# Side-chain replacements in a minibinder against a DsbD N-terminal domain

A binder to this site had to accommodate hydrophobic side chains, charged groups of both signs and exposed backbone on one surface of strands and loops. Covering the nonpolar parts risked burying polar groups without partners. The target was a DsbD N-terminal domain-containing thiol:disulfide interchange protein from an Acidobacteriaceae bacterium, and the binder had 94 residues.

Target sequence: MLLYAVCLTCLPCWCLAQQNKLVVNPPDPITVKRGAAATQVLKVTVLPGFHVNSDKPKAEYVIPLRLTWSDGPVEVKSVVFPKPEEIKVGPDLLTVFTGSFEIRTDLKAADNAAAGSATLNGKLRYQACSNDMCFRPASIDIHVPVVIE

Starting binder: GKKASLSVEKDDGTYYLYAWNMDENGDAISKKDMNQLRFEFKNKKELKKFLKEYAGLSLDDDEDEDEYRQFFVEVDFDKLLKAKGDYPVKRAKQ

This is the structural model for those sequences.
Amino acid sequence: MLLYAVCLTCLPCWCLAQQNKLVVNPPDPITVKRGAAATQVLKVTVLPGFHVNSDKPKAEYVIPLRLTWSDGPVEVKSVVFPKPEEIKVGPDLLTVFTGSFEIRTDLKAADNAAAGSATLNGKLRYQACSNDMCFRPASIDIHVPVVIE
Amino acid sequence: GKKASLSVEKDDGTYYLYAWNMDENGDAISKKDMNQLRFEFKNKKELKKFLKEYAGLSLDDDEDEDEYRQFFVEVDFDKLLKAKGDYPVKRAKQ
Repeated sequence: MLLYAVCLTCLPCWCLAQQNKLVVNPPDPITVKRGAAATQVLKVTVLPGFHVNSDKPKAEYVIPLRLTWSDGPVEVKSVVFPKPEEIKVGPDLLTVFTGSFEIRTDLKAADNAAAGSATLNGKLRYQACSNDMCFRPASIDIHVPVVIE
Repeated sequence: GKKASLSVEKDDGTYYLYAWNMDENGDAISKKDMNQLRFEFKNKKELKKFLKEYAGLSLDDDEDEDEYRQFFVEVDFDKLLKAKGDYPVKRAKQ
């Protein structure tokens, strides 16, 4: 009888541990009037002991941090990343993000956009490394509630 | 073992294939043992030909051209290294 409870608690923890080098805070809802612009702010935290490749790495073989938005209720005008840190790994100089930072997306609702509630969907692809190890790239799905007035 | 991660994406009209070796579990690898390759293709047809020939993968025609795709496969990484003589390749080996 006690064996059943132990088995159920182990499996979910194992699956979650494979995904936690980078955490994205749940996005705040945004409200935008038709014809107007808005800025979406994505709050991202790289867990202690890890770094992720920047959005514009100096070495071409490096897999960059990339935020991609699907077609949706608003037009994406630009995606802006902060200034990265530089670190030396052997002979290479890499640009990375560590700790907490923000990715800013400039949006615009068309003059003729449909009013109402919708979702802006995105995907954040990253590759994390520690000082000694690199991990396979991963993606996080992003769902931003949007109200168009 | 002989596992690799392959990532496919399109950026500004160019198709990119990133490849790196993985440990036997396919999760992480030491930076000193990591070997990465970056191939560039002018069109999707050439990318699909490469993947079929060197990795045994077939991409569907209706896959999104701009969407990032990742494959975790058992691939002969030495065969990928030999392919760099036939294709533009960027890599670092530590």

All structures and binding effects described here were predicted, and none was measured. Each design was made from and compared with the template, the best binder up to that point. Replaced residues always belong to the binder.

## 1. Positions 10, 18, 38 and 68

The first design combined K10→L, Y18→F, R38→H and Y68→V. K10 had grazed target R66, Y18 had rested on target Y61 and I63, R38 had formed a salt bridge with target E60, and Y68 had lain against target R125.

The calculation strongly disfavored it and gave no reliable pose. Shorter, mostly uncharged histidine may have lost the E60 pairing, but no replacement could be singled out.

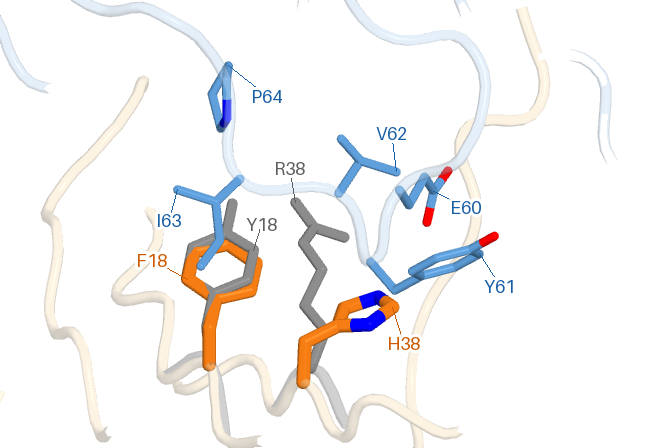
Y18→F and R38→H are overlaid on the template's pose near target E60, Y61 and I63, with old side chains gray, new ones orange and target residues blue. Throughout, dashed lines are the polar contacts of just the one model drawn; the text goes by what most predictions agree on, which may be fewer bonds.

## 2. Positions 10, 28, 30 and 90

The replacements were K10→Q, A28→R, S30→G and K90→F. K10 had lightly touched target R66, and S30 target D132 and M133. A28 had sat against target F135, while K90 had paired with target E60.

This was a much poorer predicted binder, with no dependable placement. Crowding by arginine, a looser strand at glycine and the removal of lysine's charge were all plausible causes.

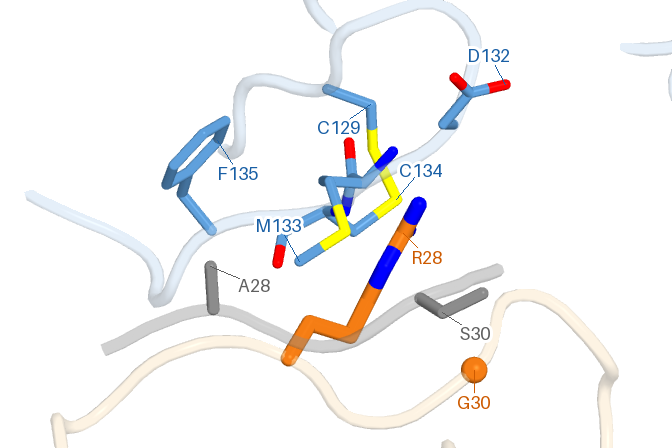
A28→R and S30→G are overlaid on the template's pose beside target D132, M133 and F135.

## 3. Positions 9, 10 and 72

This design carried E9→V, K10→R and F72→N. E9 had formed salt bridges with target R66 and R125, whereas K10 and F72 had only brushed target R66 and R136, respectively.

It underperformed in silico, and its pose was uncertain. Removing an acid from this arginine-rich patch probably cost electrostatic attraction.

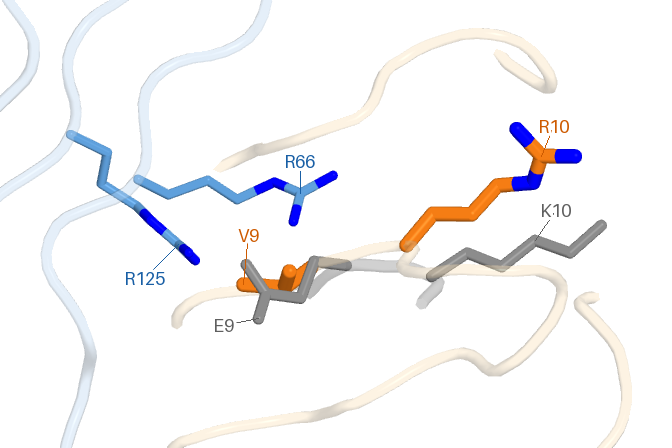
E9→V and K10→R are shown with target R66 and R125.

## 4. Positions 18, 30 and 92

Y18→F was joined by S30→T and A92→E. Y18 had contacted target Y61 and I63, S30 had skirted target D132 and M133, and A92 had rested on target Y61.

The modelled interaction became much weaker, leaving no trustworthy structure. The lost tyrosine hydroxyl or the added acid near target E60 could have contributed.

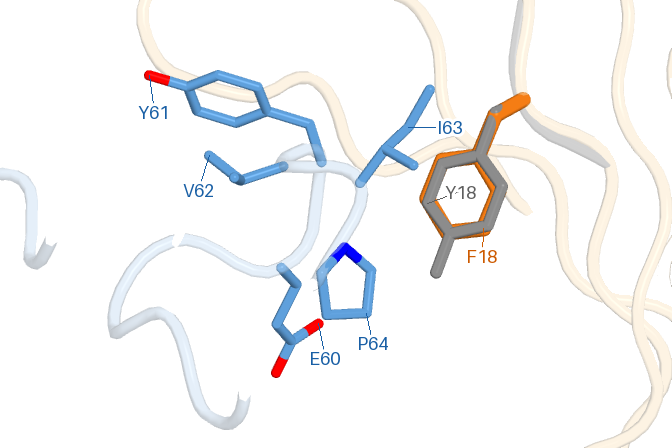
Y18→F is overlaid on the template's pose beside target Y61, V62, I63 and P64.

## 5. Positions 11 and 20

D11→I changed a residue with no persistent target contact, and W20→F changed one lying against target R136 and P137.

The calculation favored the pair, which became the template. F20 settled against target C134, F135 and R136, and I11 grazed target R66. Elsewhere, binder K31 gained a hydrogen bond to the backbone of target N131, and binder E40 no longer sat near the like-charged target E60. The smaller ring may have seated better, although its effect was not isolated.

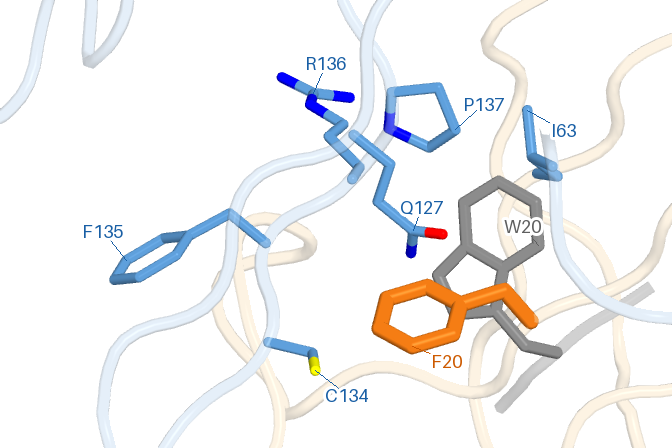
W20→F is shown with target C134, F135, R136 and P137.

## 6. Positions 18 and 31

Y18→A was paired with K31→T. Y18 had covered target Y61, V62 and I63. K31 had extended along target C129 and N131 to C134, hydrogen bonding to that loop's backbone.

The pair was expected to hurt binding severely, and no clear pose emerged. Both new side chains were probably too short to preserve those contacts.

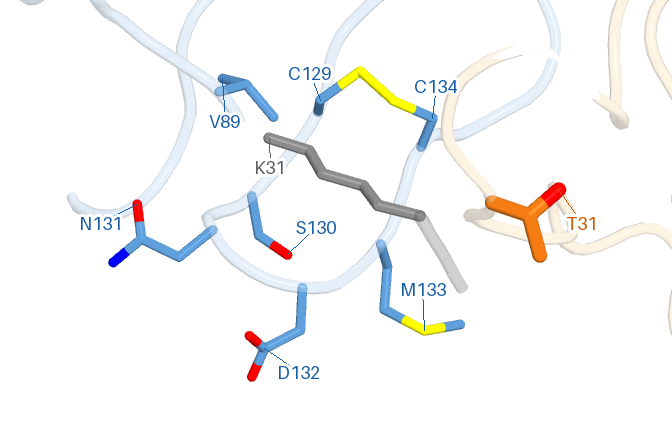
K31→T is overlaid on the template's pose beside target C129 to C134.

## 7. Positions 72 and 92

F72→W and A92→L enlarged residues that had, respectively, brushed target R136 and packed against target Y61.

The result was a poorer predicted binder. W72 did lie against target R136, but L92 kept only marginal contact with target Y61. Binder Y18 also lost its packing on that tyrosine, as did binder K90 on target E60, suggesting that added bulk disturbed this patch.

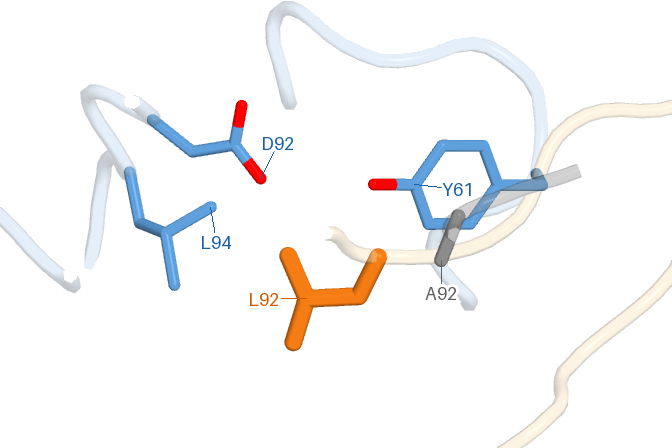
A92→L is shown with target Y61, D92 and L94.

## 8. Positions 9, 10 and 31

The replacements were E9→N, K10→E and K31→L. E9 had paired with target R66 and R125, K10 had grazed target R66, and K31 had packed and hydrogen bonded along the target's C129 to C134 segment.

The design underperformed by a wide margin in silico and could not be placed reliably. Asparagine lacked glutamate's charge and leucine lacked lysine's polar tip, so either loss might have mattered.

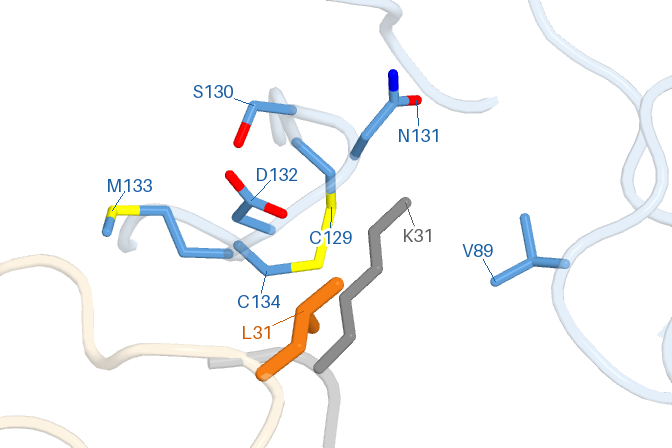
K31→L is shown with target V89 and C129 to C134.

## 9. Positions 29, 31 and 70

This design combined I29→V, K31→Y and Q70→E. I29 had shared a backbone hydrogen bond with target C134, and K31 had followed the adjoining target loop. Q70 had touched target R125 and hydrogen bonded to target S139.

The modelled interaction strengthened, and all three replacements were carried forward. Y31 retained the loop packing and the backbone bond to target D132, while reaching target V89 and hydrogen bonding to target H51. V29 kept its backbone bond, and E70 stayed against target R125. Tyrosine plausibly offered the reach and polar end that threonine and leucine had not combined, though it was never tested alone.

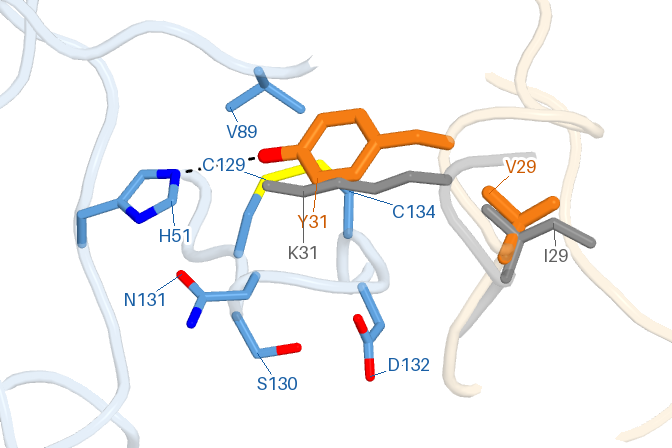
K31→Y and I29→V are shown with target H51, V89, D132 and C134.

## 10. Positions 18, 26, 27 and 37

Y18→R, G26→V, D27→E and L37→W were introduced together. Y18 had spanned target Y61 to P64, the backbones of G26 and D27 had hydrogen bonded to target R136, and L37 had grazed target Y61.

The calculation heavily disfavored this design and left its pose unresolved. Arginine may have suited the nonpolar patch poorly, and valine may have strained a loop shaped around glycine.

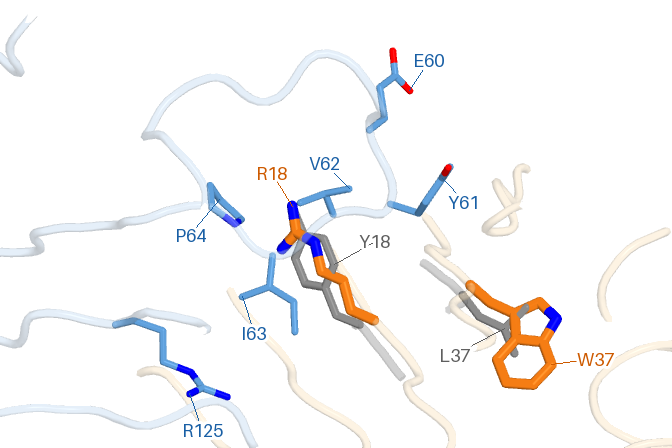
Y18→R and L37→W are shown with target E60 to P64 and R125.

## 11. Positions 26 and 34

The replacements were G26→D and M34→Q. The G26 backbone had hydrogen bonded to target R136, and M34 had rested on target C134.

Predicted binding was far poorer. D26 made no lasting target contact, Q34 only brushed target C134, and binder Q36 came away from target Y61. The loop may have needed glycine's flexibility, and a polar amide probably suited the cysteine less than methionine did.

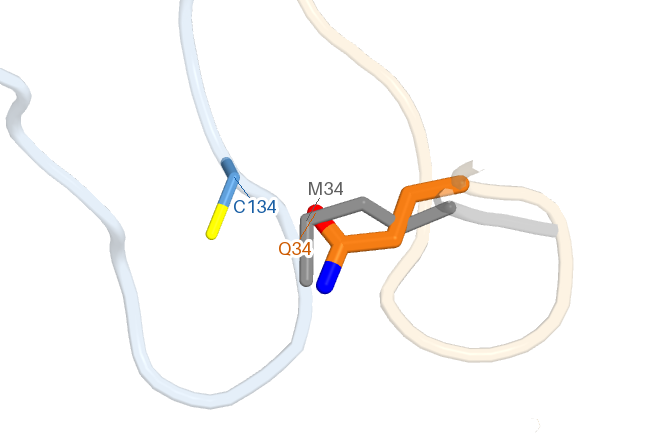
M34→Q is shown with target C134.

## 12. Positions 30 and 34

M34→Q was next combined with S30→T. M34 had packed against target C134, and S30 had lightly touched target D132 and M133.

The modelled interaction weakened sharply. Both positions kept their contacts, and some formed elsewhere, but binder Y18 lost its packing on target Y61, V62 and P64. The local contacts did not explain the decline, although its recurrence with Q34 suggested a preference for methionine.

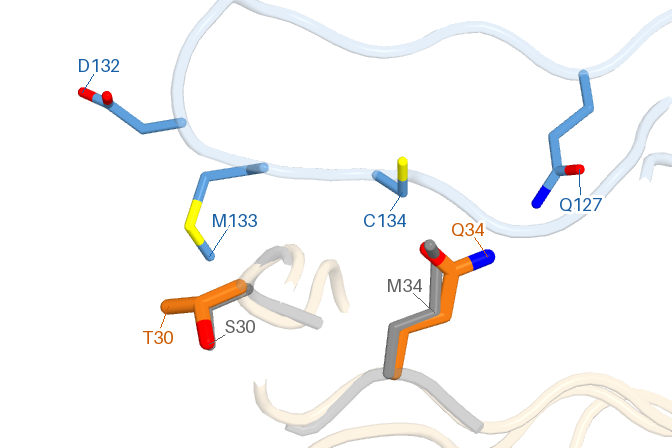
M34→Q and S30→T are shown with target Q127, D132, M133 and C134.

## 13. Positions 5, 57, 72 and 91

This design carried S5→Y, L57→V, F72→E and R91→S. S5 had grazed target R136 and P137, F72 had lain against target R136, R91 had brushed target Y61, and L57 had made no persistent target contact.

It outperformed the template in silico and replaced it. Y5 packed against target I63 and P137, and E72 formed a salt bridge with target R136. Contacts at positions 57 and 91 were unchanged. The gain plausibly came from added nonpolar coverage and a complementary charge, which neither asparagine nor tryptophan at position 72 had supplied.

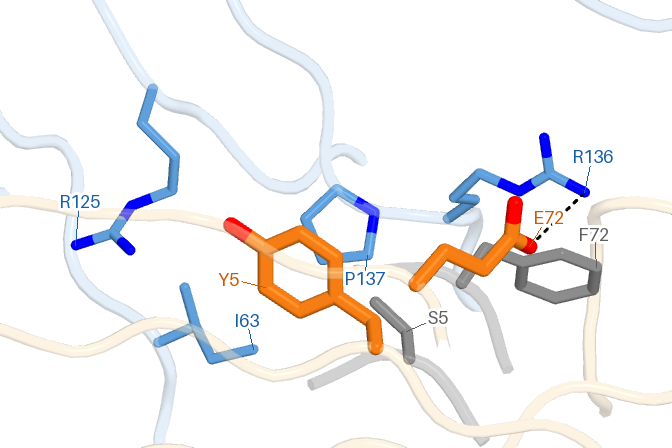
S5→Y and F72→E are shown with target I63, R125, R136 and P137.

## 14. Positions 10 and 68

K10→L was paired with Y68→V. K10 had no stable target contact in this template, while Y68 had packed against target K123 and R125 and hydrogen bonded to the latter.

The pair was expected to help and was retained. V68 stayed against target R125, and its backbone hydrogen bonded to target K123. L10 grazed target R66, against which binder I11 now packed. Removing a positive charge near basic residues may have contributed. Both replacements had appeared in design 1, suggesting that its decline arose from the other changes or the different template.

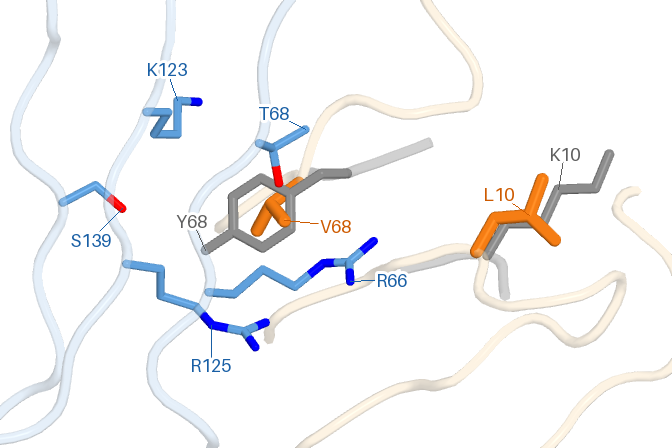
Y68→V and K10→L are shown with target R66, K123 and R125.

## 15. Positions 18 and 40

Y18→F was combined with E40→Q. Y18 had covered target Y61 to P64, and E40 had no persistent target contact.

This was a much poorer predicted binder, and it was not retained. F18 kept target Y61 to I63 but lost P64. Binder Y5 shifted from target I63 toward R125 and R136, and binder F20 and M22 lost packing on target C134 and R136, respectively. The missing hydroxyl was a plausible cause, although E40→Q could not be excluded.

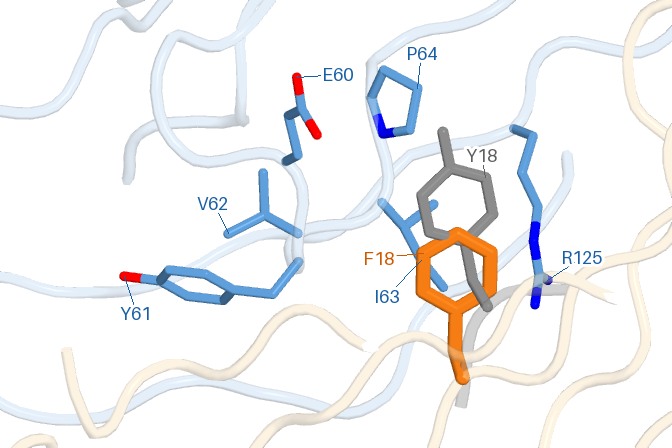
Y18→F is shown with target E60 to P64 and R125.

## What the predictions favored

Design 14 was the best overall. It was a far better predicted binder than the starting sequence, with a confidently modelled interface.

Final binder: GKKAYLSVELIDGTYYLYAFNMDENGDAVSYKDMNQLRFEFKNKKELKKFLKEYAGVSLDDDEDEDEVREFEVEVDFDKLLKAKGDYPVKSAKQ

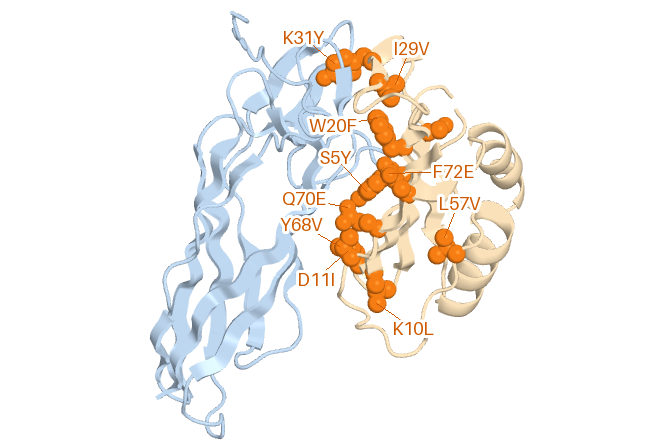
The final complex is shown with the target pale blue, the binder pale orange and side chains that differ from the start as orange spheres.

The predictions favored aromatic coverage: binder Y18 on target Y61 to P64, Y5 on target I63 and P137, and F20 on target C134. Position 31 appeared to need a long side chain with a polar end, such as tyrosine reaching target H51. Binder D27, V29 and Y31 bonded backbone to backbone with target R136, C134 and D132, while small A28 and nonpolar M34 packed alongside.

Complementary charges completed the modelled interface. Binder E9 paired with target R66 and R125, E67 with target K123, and E72 with target R136, while binder R38 and K90 met target E60.

The calculation disfavored every design that replaced Y18 or G26, removed the charge at 9, 38 or 90, put threonine or leucine at 31 or glutamine at 34, or enlarged A92. Because these replacements always came with others, each remained a likely liability rather than an isolated cause.